# Editing a nanobody against a Collinsella DUF4065 protein

The target is a DUF4065 domain-containing protein from Collinsella, and the binder is a 119-residue nanobody.

Target sequence, possibly one domain of the protein: MNALSVANYIVNNWSDTIEITNLKLNKLVYYSYVESLRKLGRPLFDDAIEAWQYGPVEPAVYQAFSSYGRNRIQVTNGPEKLDAASKQIVHSVMEKLGNLSAFDLVTLSHKPGGAWASVYSPEKDNTITPKAILASADGIDDGKLVTIGQAVQSTIASMPNALRLLENS

Starting nanobody: EVQLLESGGGEVQPGGSLRLSCAASGFTFSSYLMSWYRQAPGKQREWVSHIHGDGRTGYAESVKGRFTISRDNAKNTLYLQMSSLRAEDTAVYYCARLDKNSIFGINVWGQGTLVTVKP

Folding the sequences together gives this model.
């Protein structure tokens, strides 16, 4: 089971009811990984998650959906084989975080004390390790800390080009 | 200016091999995840493989065990060794640099090199 199988599962089960972009999908994959570490005591997959400017990203997931650009992901024919425990993890994540905006999820992933914040460097593709996650405040029960206003301000302050891309593309 | 230039495409028999190269310039090559994509006629562009600056790799399931991505950071060059080629591998192959500063994950693309697997 790899990160792309988790991403395909999310798309195929929720994309018709929830707007899912590549940015949002990567955050949902990340929080599924976090939840698996906390609830099952194991990584959801062996693929490495990296700290990028706009939060945690799994590079194969990002690249598989890059053709959508900023647009809603429709459907995928890619493999989505997950075991029953992993499906339950993903469903728990989608229940708690699935209706948050992409900006809310970016803001959540950037919070002080989170794993992304502990490893991010603009010059390097630093891995967000299981150790960093478990030492951090990251988890799916923190979704109430993010508001639309806080998400917008945090995104503008840390990612000024994001607004230009949204307006110009 | 960031530039990516692919080469090494051509015609090959089924079961044959090709090695693609991508010459990179205008950025710190060793700091970036680099990728190969391909696009067959009438199909969406699809991810083939990636390699991190530190050499960690990933492969699409359709090419695992047949293709090997590599990089030479001293020469600013990305490679794709393709073996056991099949008709379905016929496509234009693109070198891509990941743009980590984009919220939508826009790649910087090369011009592409054509690989044709003939019966």
């Amino acid at each position: 089971m790899n990160a792309l199988s988790v991403a395909n599962y999310i798309v195929n089960n929720w994309s018709d009811t929830i707007e899912i972009t590549n940015l949002k999908l990567n955050k949902l994959v990340y929080y599924s990984y976090v939840e698996s570490l906390r609830k099952l005591g194991r990584p959801l997959f062996d693929d490495a998650i990296e700290a990028w400017q706009y939060g945690p990203v799994e590079p194969a997931v990002y690249q598989a959906f890059s053709s959508y650009g900023r647009n809603r992901i429709q459907v995928t024919n890619g493999p989505e084989k997950l075991d029953a425990a992993s499906k339950q993890i993903v469903h728990s994540v989608m229940e708690k975080l699935g209706n948050l905006s992409a900006f809310d999820l970016v803001t959540l992933s950037h919070k002080p004390g989170g794993a992304w914040a502990s490893v991010y460097s603009p010059e390097k593709d630093n891995t967000i390790t299981p150790k960093a996650i478990l030492a951090s405040a990251d988890g799916i029960d923190d979704g109430k800390l993010v508001t639309i206003g806080q998400a917008v301000q945090s995104t503008i302050a840390s990612m000024p080009n994001a607004l230009r891309l949204l307006e110009n593309s | 200016e960031v530039q990516l230039l692919e080469s090494g495409g051509g015609e090959v028999q089924p079961g044959g091999s090709l090695r693609l190269s991508c010459a990179a310039s205008g950025f710190t090559f060793s700091s970036y995840l680099m990728s190969w994509y391909r696009q067959a006629p009438g199909k969406q562009r699809e991810w083939v493989s990636h390699i991190h600056g530190d050499g960690r790799t990933g492969y699409a399931e359709s090419v695992k065990g047949r293709f090997t991505i590599s990089r030479d950071n001293a020469k600013n060059t990305l490679y794709l060794q393709m073996s056991s080629l099949r008709a379905e591998d016929t496509a234009v192959y693109y070198c891509a640099r990941l743009d980590k500063n984009s919220i939508f994950g826009i790649n910087v693309w090369g011009q592409g090199t054509l690989v044709t697997v003939k019966p």

The target site combines helical residues, including P59, Y62, Q63 and S66, with loops bearing aromatic W52 and Y54, acidic E50 and D125, and basic R70. Numbering runs sequentially along each chain, not by an antibody scheme. All structures and outcomes here are computed predictions, unverified by experiment.

Each step edits the template, meaning the best design so far.

## L98W

Binder L98, in the CDR3 loop, rests against target W52 and Y62. How does a tryptophan variant stack up against the template?

Far behind it in predicted binding. No reliable binding arrangement emerges, perhaps because the double ring is too bulky to fit beside those aromatics.

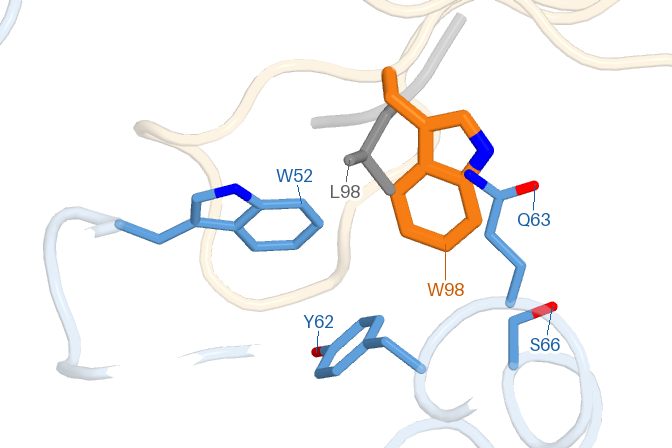
L98W is shown with the old side chain gray, the new one orange, and target W52, Y62, Q63 and S66 blue. These views use one predicted model apiece and draw its polar contacts as dashes; the description keeps to bonds found in a majority of the models.

## I103Y/F104R

In CDR3, binder I103 touches target Y54, A162 and L166, while F104 lies against target G69 and R70. Do tyrosine and arginine here make the binder stick better?

Yes, predicted binding improves, and this becomes the template. Y103 meets target N22, L23 and Y62, and its backbone hydrogen-bonds to that of R70. R104 lies against R70 despite their like charges. The new contacts may outweigh that repulsion, but neither edit can be credited alone.

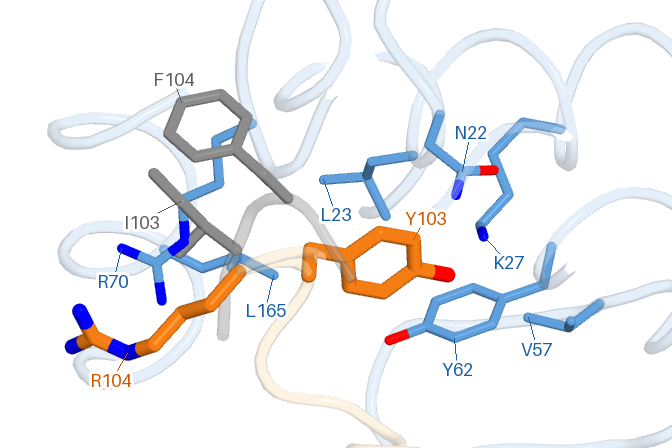
I103Y/F104R is shown near target N22, L23, Y62 and R70, with the old binder laid onto the new pose.

## S35N

Binder S35, in CDR1, hydrogen-bonds to target Q63. Is asparagine, another polar residue, an upgrade?

No, it is a large predicted downgrade, leaving no dependable pose. The longer side chain probably cannot fit where serine's small hydroxyl meets Q63.

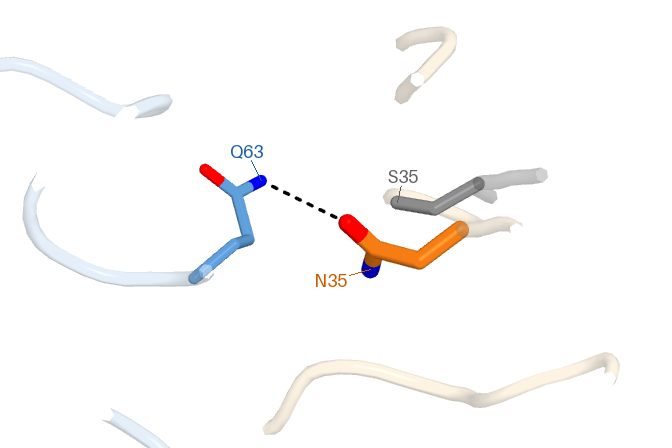
S35N is shown beside target Q63.

## H50S/Y103D

Binder H50, in CDR2, touches target P59 and hydrogen-bonds to Q63, while binder Y103 contacts target N22, L23, Y62 and R70. Does substituting serine and aspartate favor or disfavor binding?

It strongly disfavors modelled binding, and the nanobody's placement becomes uncertain. Both edits remove a ring that supplied packing, so either could be responsible.

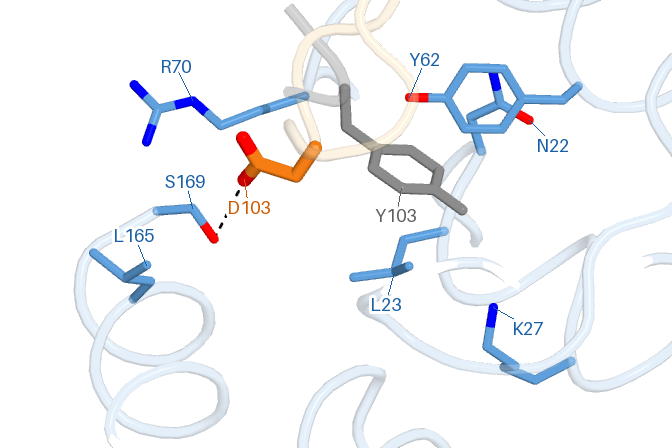
Y103D is shown among target N22, L23, K27, Y62 and R70.

## S35L

The template retains S35 and its hydrogen bond to target Q63. Would it bind better or worse with leucine there?

Much worse, the prediction suggests, with no trustworthy pose. Leucine adds bulk, and its side chain cannot hydrogen-bond. Together with S35N, this suggests that the position needs something small.

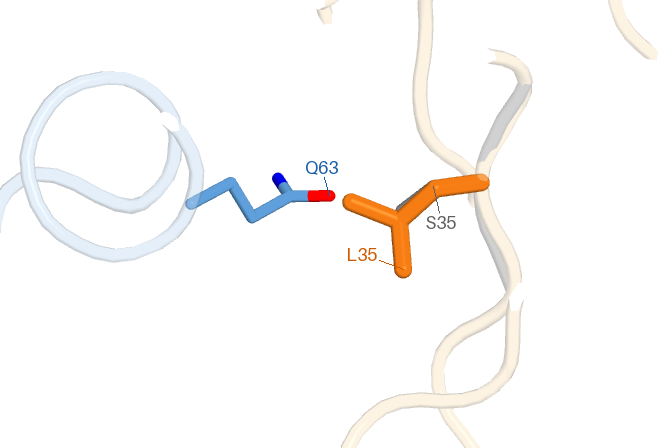
S35L is shown near target Q63, with the variant laid onto the earlier design's pose.

## L98D

Binder L98 now sits against target Y62 and Q63. Is an aspartate variant expected to keep, gain or lose binding?

It is expected to lose a great deal, and no convincing complex forms. Burying a charge against Y62 probably costs favorable interactions with water while sacrificing leucine's nonpolar contact.

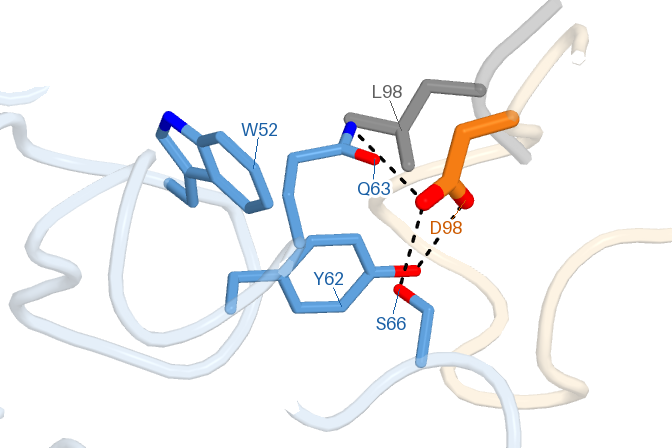
L98D is shown with target W52, Y62, Q63 and S66.

## L98I

Isoleucine matches the size of binder L98 but branches closer to the backbone. With target Y62 and Q63 as neighbors, how does it compare with the template?

It comes out ahead in predicted binding and is carried forward. I98 keeps both partners, while binder L33, Y37 and Y103 gain contacts with target W52, Q63 and Y54, respectively. A medium-sized hydrophobic residue seems to suit this spot, and isoleucine's shape may let its surroundings settle closer.

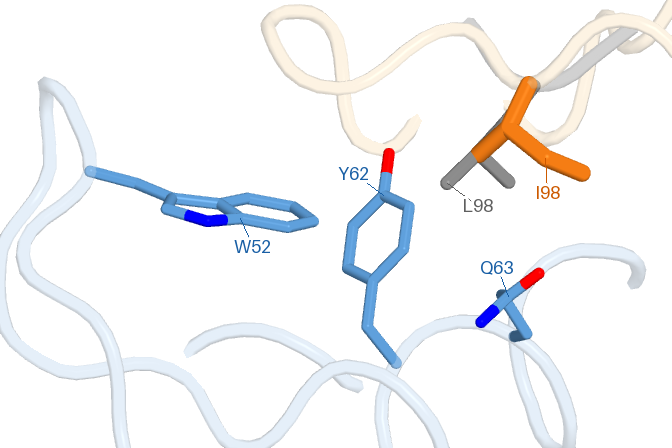
L98I is shown with target W52, Y62 and Q63.

## H50L/R104S

Binder H50 touches target P59 and Q63, hydrogen-bonding to the latter, while binder R104 only grazes target G69, R70 and S169. Do leucine and serine give a better grip?

No, computed binding is far worse, with no reliable pose. Losing histidine's bond to Q63 is a plausible cause, although the accompanying edit prevents a firm assignment.

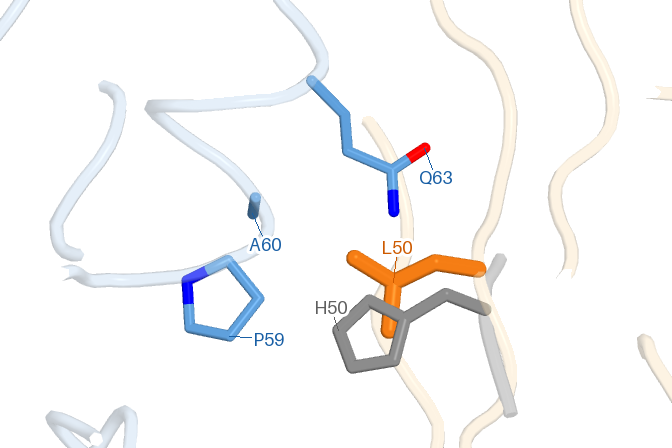
H50L is shown beside target P59, A60 and Q63.

## Y103F

Binder Y103 lies against target N22, L23, Y54 and Y62 and shares a backbone hydrogen bond with R70. Phenylalanine removes only its hydroxyl. Is that an upgrade?

No, it is a predicted downgrade. F103 merely brushes R70, and the other contacts disappear. The hydroxyl may help seat an aromatic ring here, although the lost hydrogen bond belonged to the backbone.

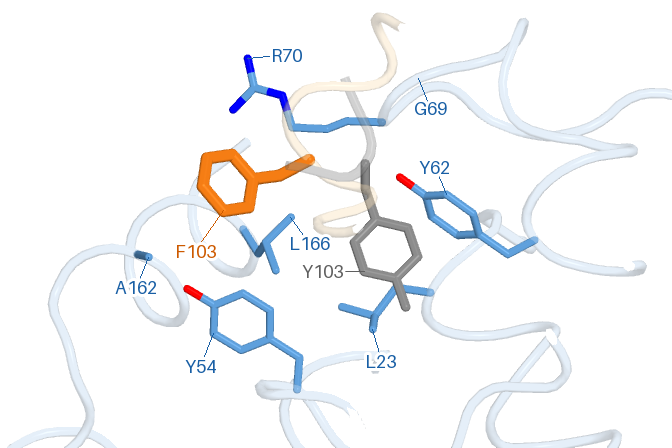
Y103F is shown among target L23, Y54, Y62 and R70.

## K100F

Binder K100, in CDR3, rests on target W52 and forms a salt bridge with D125. Does phenylalanine help or hinder binding?

It greatly hinders predicted binding. F100 touches target W52, E123, K124 and D125 and makes a backbone hydrogen bond with Q53, but the salt bridge is gone and the pose shifts. Binder W47 and R56 also lose hydrogen bonds to target Q63 and D125, respectively. The added packing apparently cannot replace these polar links.

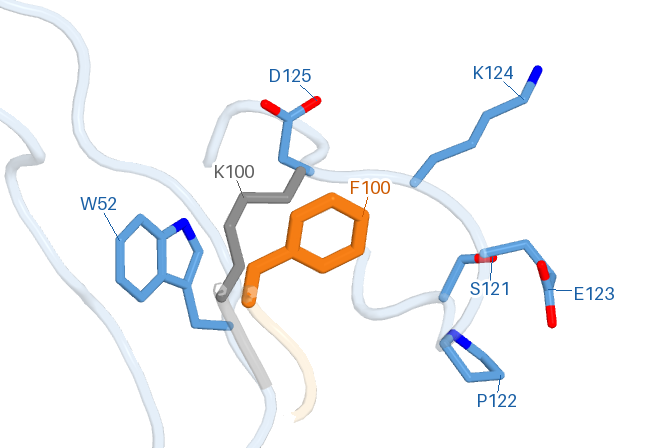
K100F is shown near target W52, E123, K124 and D125, with the old binder laid onto the new pose.

## N101P

Binder N101, in CDR3, makes only glancing contact with target Q53, Y54 and Y62. Would binding be better or worse with proline?

Worse, according to the prediction. P101 settles against target W52 and Y62, but binder Y103 loses its Y54 contact and its backbone bond to R70, and binder N107 loses a hydrogen bond to target S66. Proline's restricted backbone may pull the rest of the loop out of position.

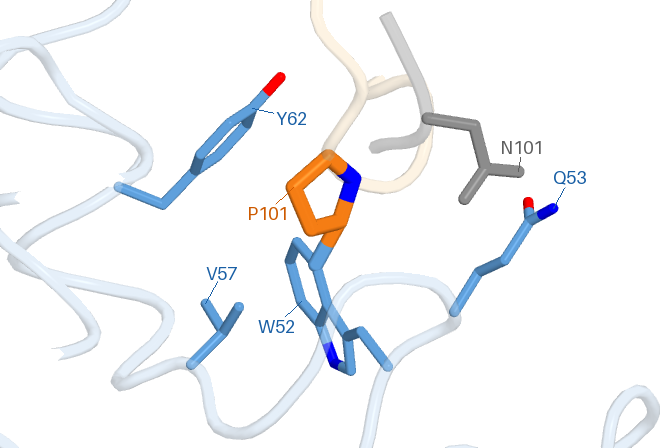
N101P is shown with target W52, Q53, V57 and Y62.

## R104Y

Binder R104 only skims target G69, R70 and S169. Should tyrosine, which removes a positive charge near R70, keep, gain or lose binding?

It is predicted to lose binding. Y104 rests against R70, so the contacts do not explain the decline.

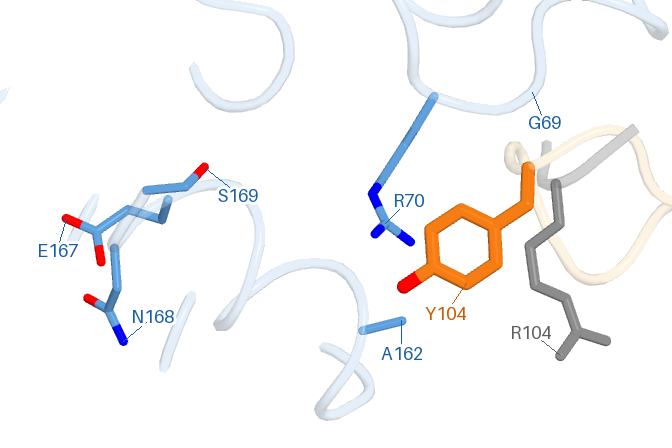
R104Y is shown near target G69, R70 and S169.

## N101R/Y103E

Binder N101 lightly touches target Q53, Y54 and Y62, while binder Y103 engages target N22, L23, Y54, Y62 and R70. Where does a variant with arginine and glutamate stand against the template?

Far behind it in modelled binding. R101 contacts Q53, and E103 touches L23 and Y54 while forming a salt bridge with R70. Binder Y37 loses its packing against target Q63 and replaces N107 as the hydrogen-bond partner of target S66. A charge beside nonpolar L23 may cost more than the bridge returns, but the two edits cannot be separated.

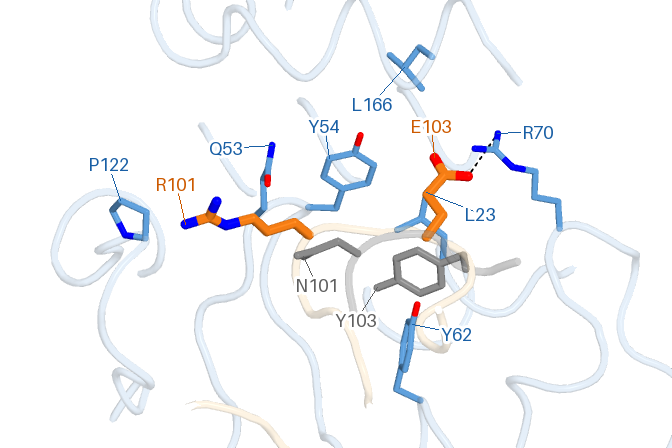
N101R/Y103E is shown among target L23, Q53, Y54, Y62 and R70.

## R56N

Binder R56, in CDR2, forms a salt bridge with target E50, lies against D125 and hydrogen-bonds to its backbone. Does asparagine make the binder hold on better?

No, it makes predicted binding much worse. N56 has no consistent target contact, and binder H50 loses its packing against target Q63. Asparagine probably lacks both the reach and the charge for this acidic patch.

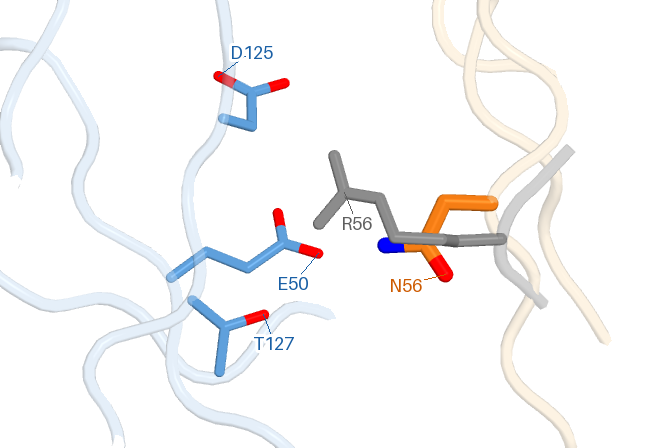
R56N is shown with target E50, D125 and T127.

## Y103I

Binder Y103 still touches target N22, L23, Y54 and Y62, with a backbone bond to R70. Is restoring the original isoleucine an upgrade?

Yes, it is a predicted upgrade and becomes the template. I103 nestles against target Y54 and L166, and binder Y37 gains a hydrogen bond to target S66. A compact, branched side chain may fit this hydrophobic patch better than either aromatic ring. Tyrosine's arrival in a winning pair thus did not establish it as the best choice.

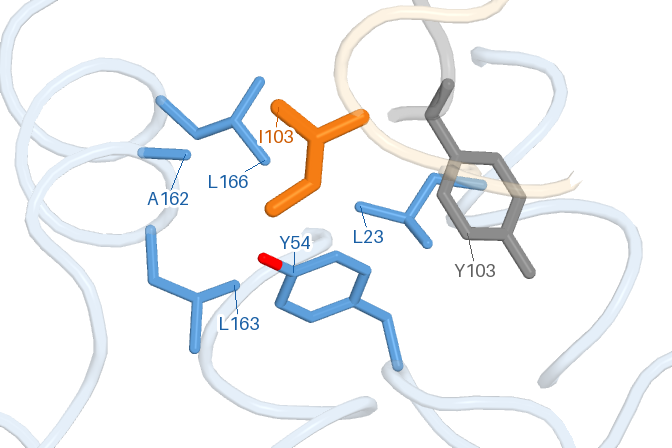
Y103I is shown near target L23, Y54, A162 and L166, with the old binder laid onto the new pose.

## H52K/K100I

Binder H52, in CDR2, hydrogen-bonds to target E50 and touches D125. Binder K100 lies against target W52 and D125, forming a salt bridge with the latter. Does moving the positive charge to position 52, with isoleucine at 100, favor or disfavor binding?

It heavily disfavors predicted binding, leaving no credible pose. The acidic patch may need precisely placed partners, though either edit could account for the loss.

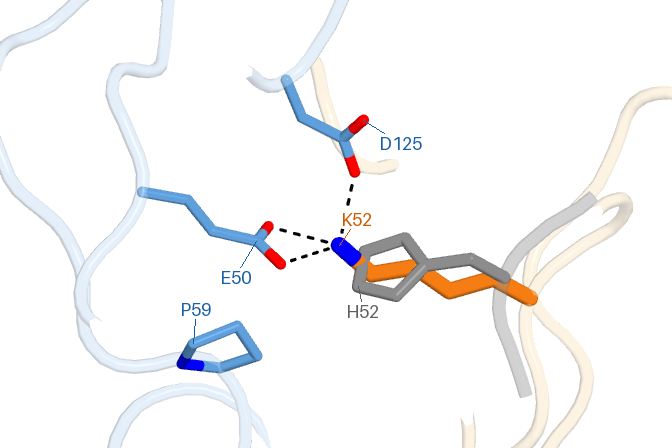
H52K is shown beside target E50, P59 and D125.

## The resulting design

The best design comes from the Y103I step: EVQLLESGGGEVQPGGSLRLSCAASGFTFSSYLMSWYRQAPGKQREWVSHIHGDGRTGYAESVKGRFTISRDNAKNTLYLQMSSLRAEDTAVYYCARIDKNSIRGINVWGQGTLVTVKP

It differs from the start by L98I/F104R, since position 103 has returned to isoleucine. Its predicted binding is far better than the starting design's, and its interface is modelled with confidence.

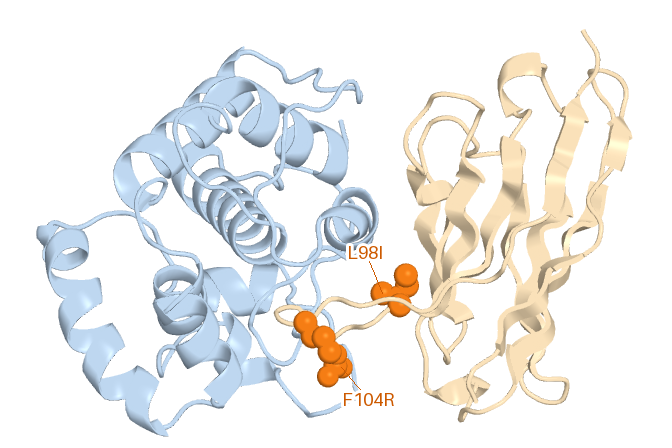
The final complex is shown with the target pale blue, the binder pale orange, and the L98I/F104R side chains as orange spheres.

## What this target wants

The predictions favor a hydrogen-bond network around target Q63, supplied by binder S35, H50 and the framework residues Y37 and W47. Position 35 appears to need a small side chain. At target E50 and D125, they favor long, positive side chains at binder positions 56 and 100, supported by H52. The evidence for both histidines comes only from paired edits.

Compact hydrophobic residues are favored in CDR3, with I98 against target Y62 and Q63, and I103 against target Y54 and L166. At binder position 104, arginine fares better than tyrosine for reasons that remain unclear.

The predictions argue against enlarging binder S35, putting a bulky ring or a negative charge at 98, placing proline at 101, or giving up either salt bridge, even in exchange for more packing.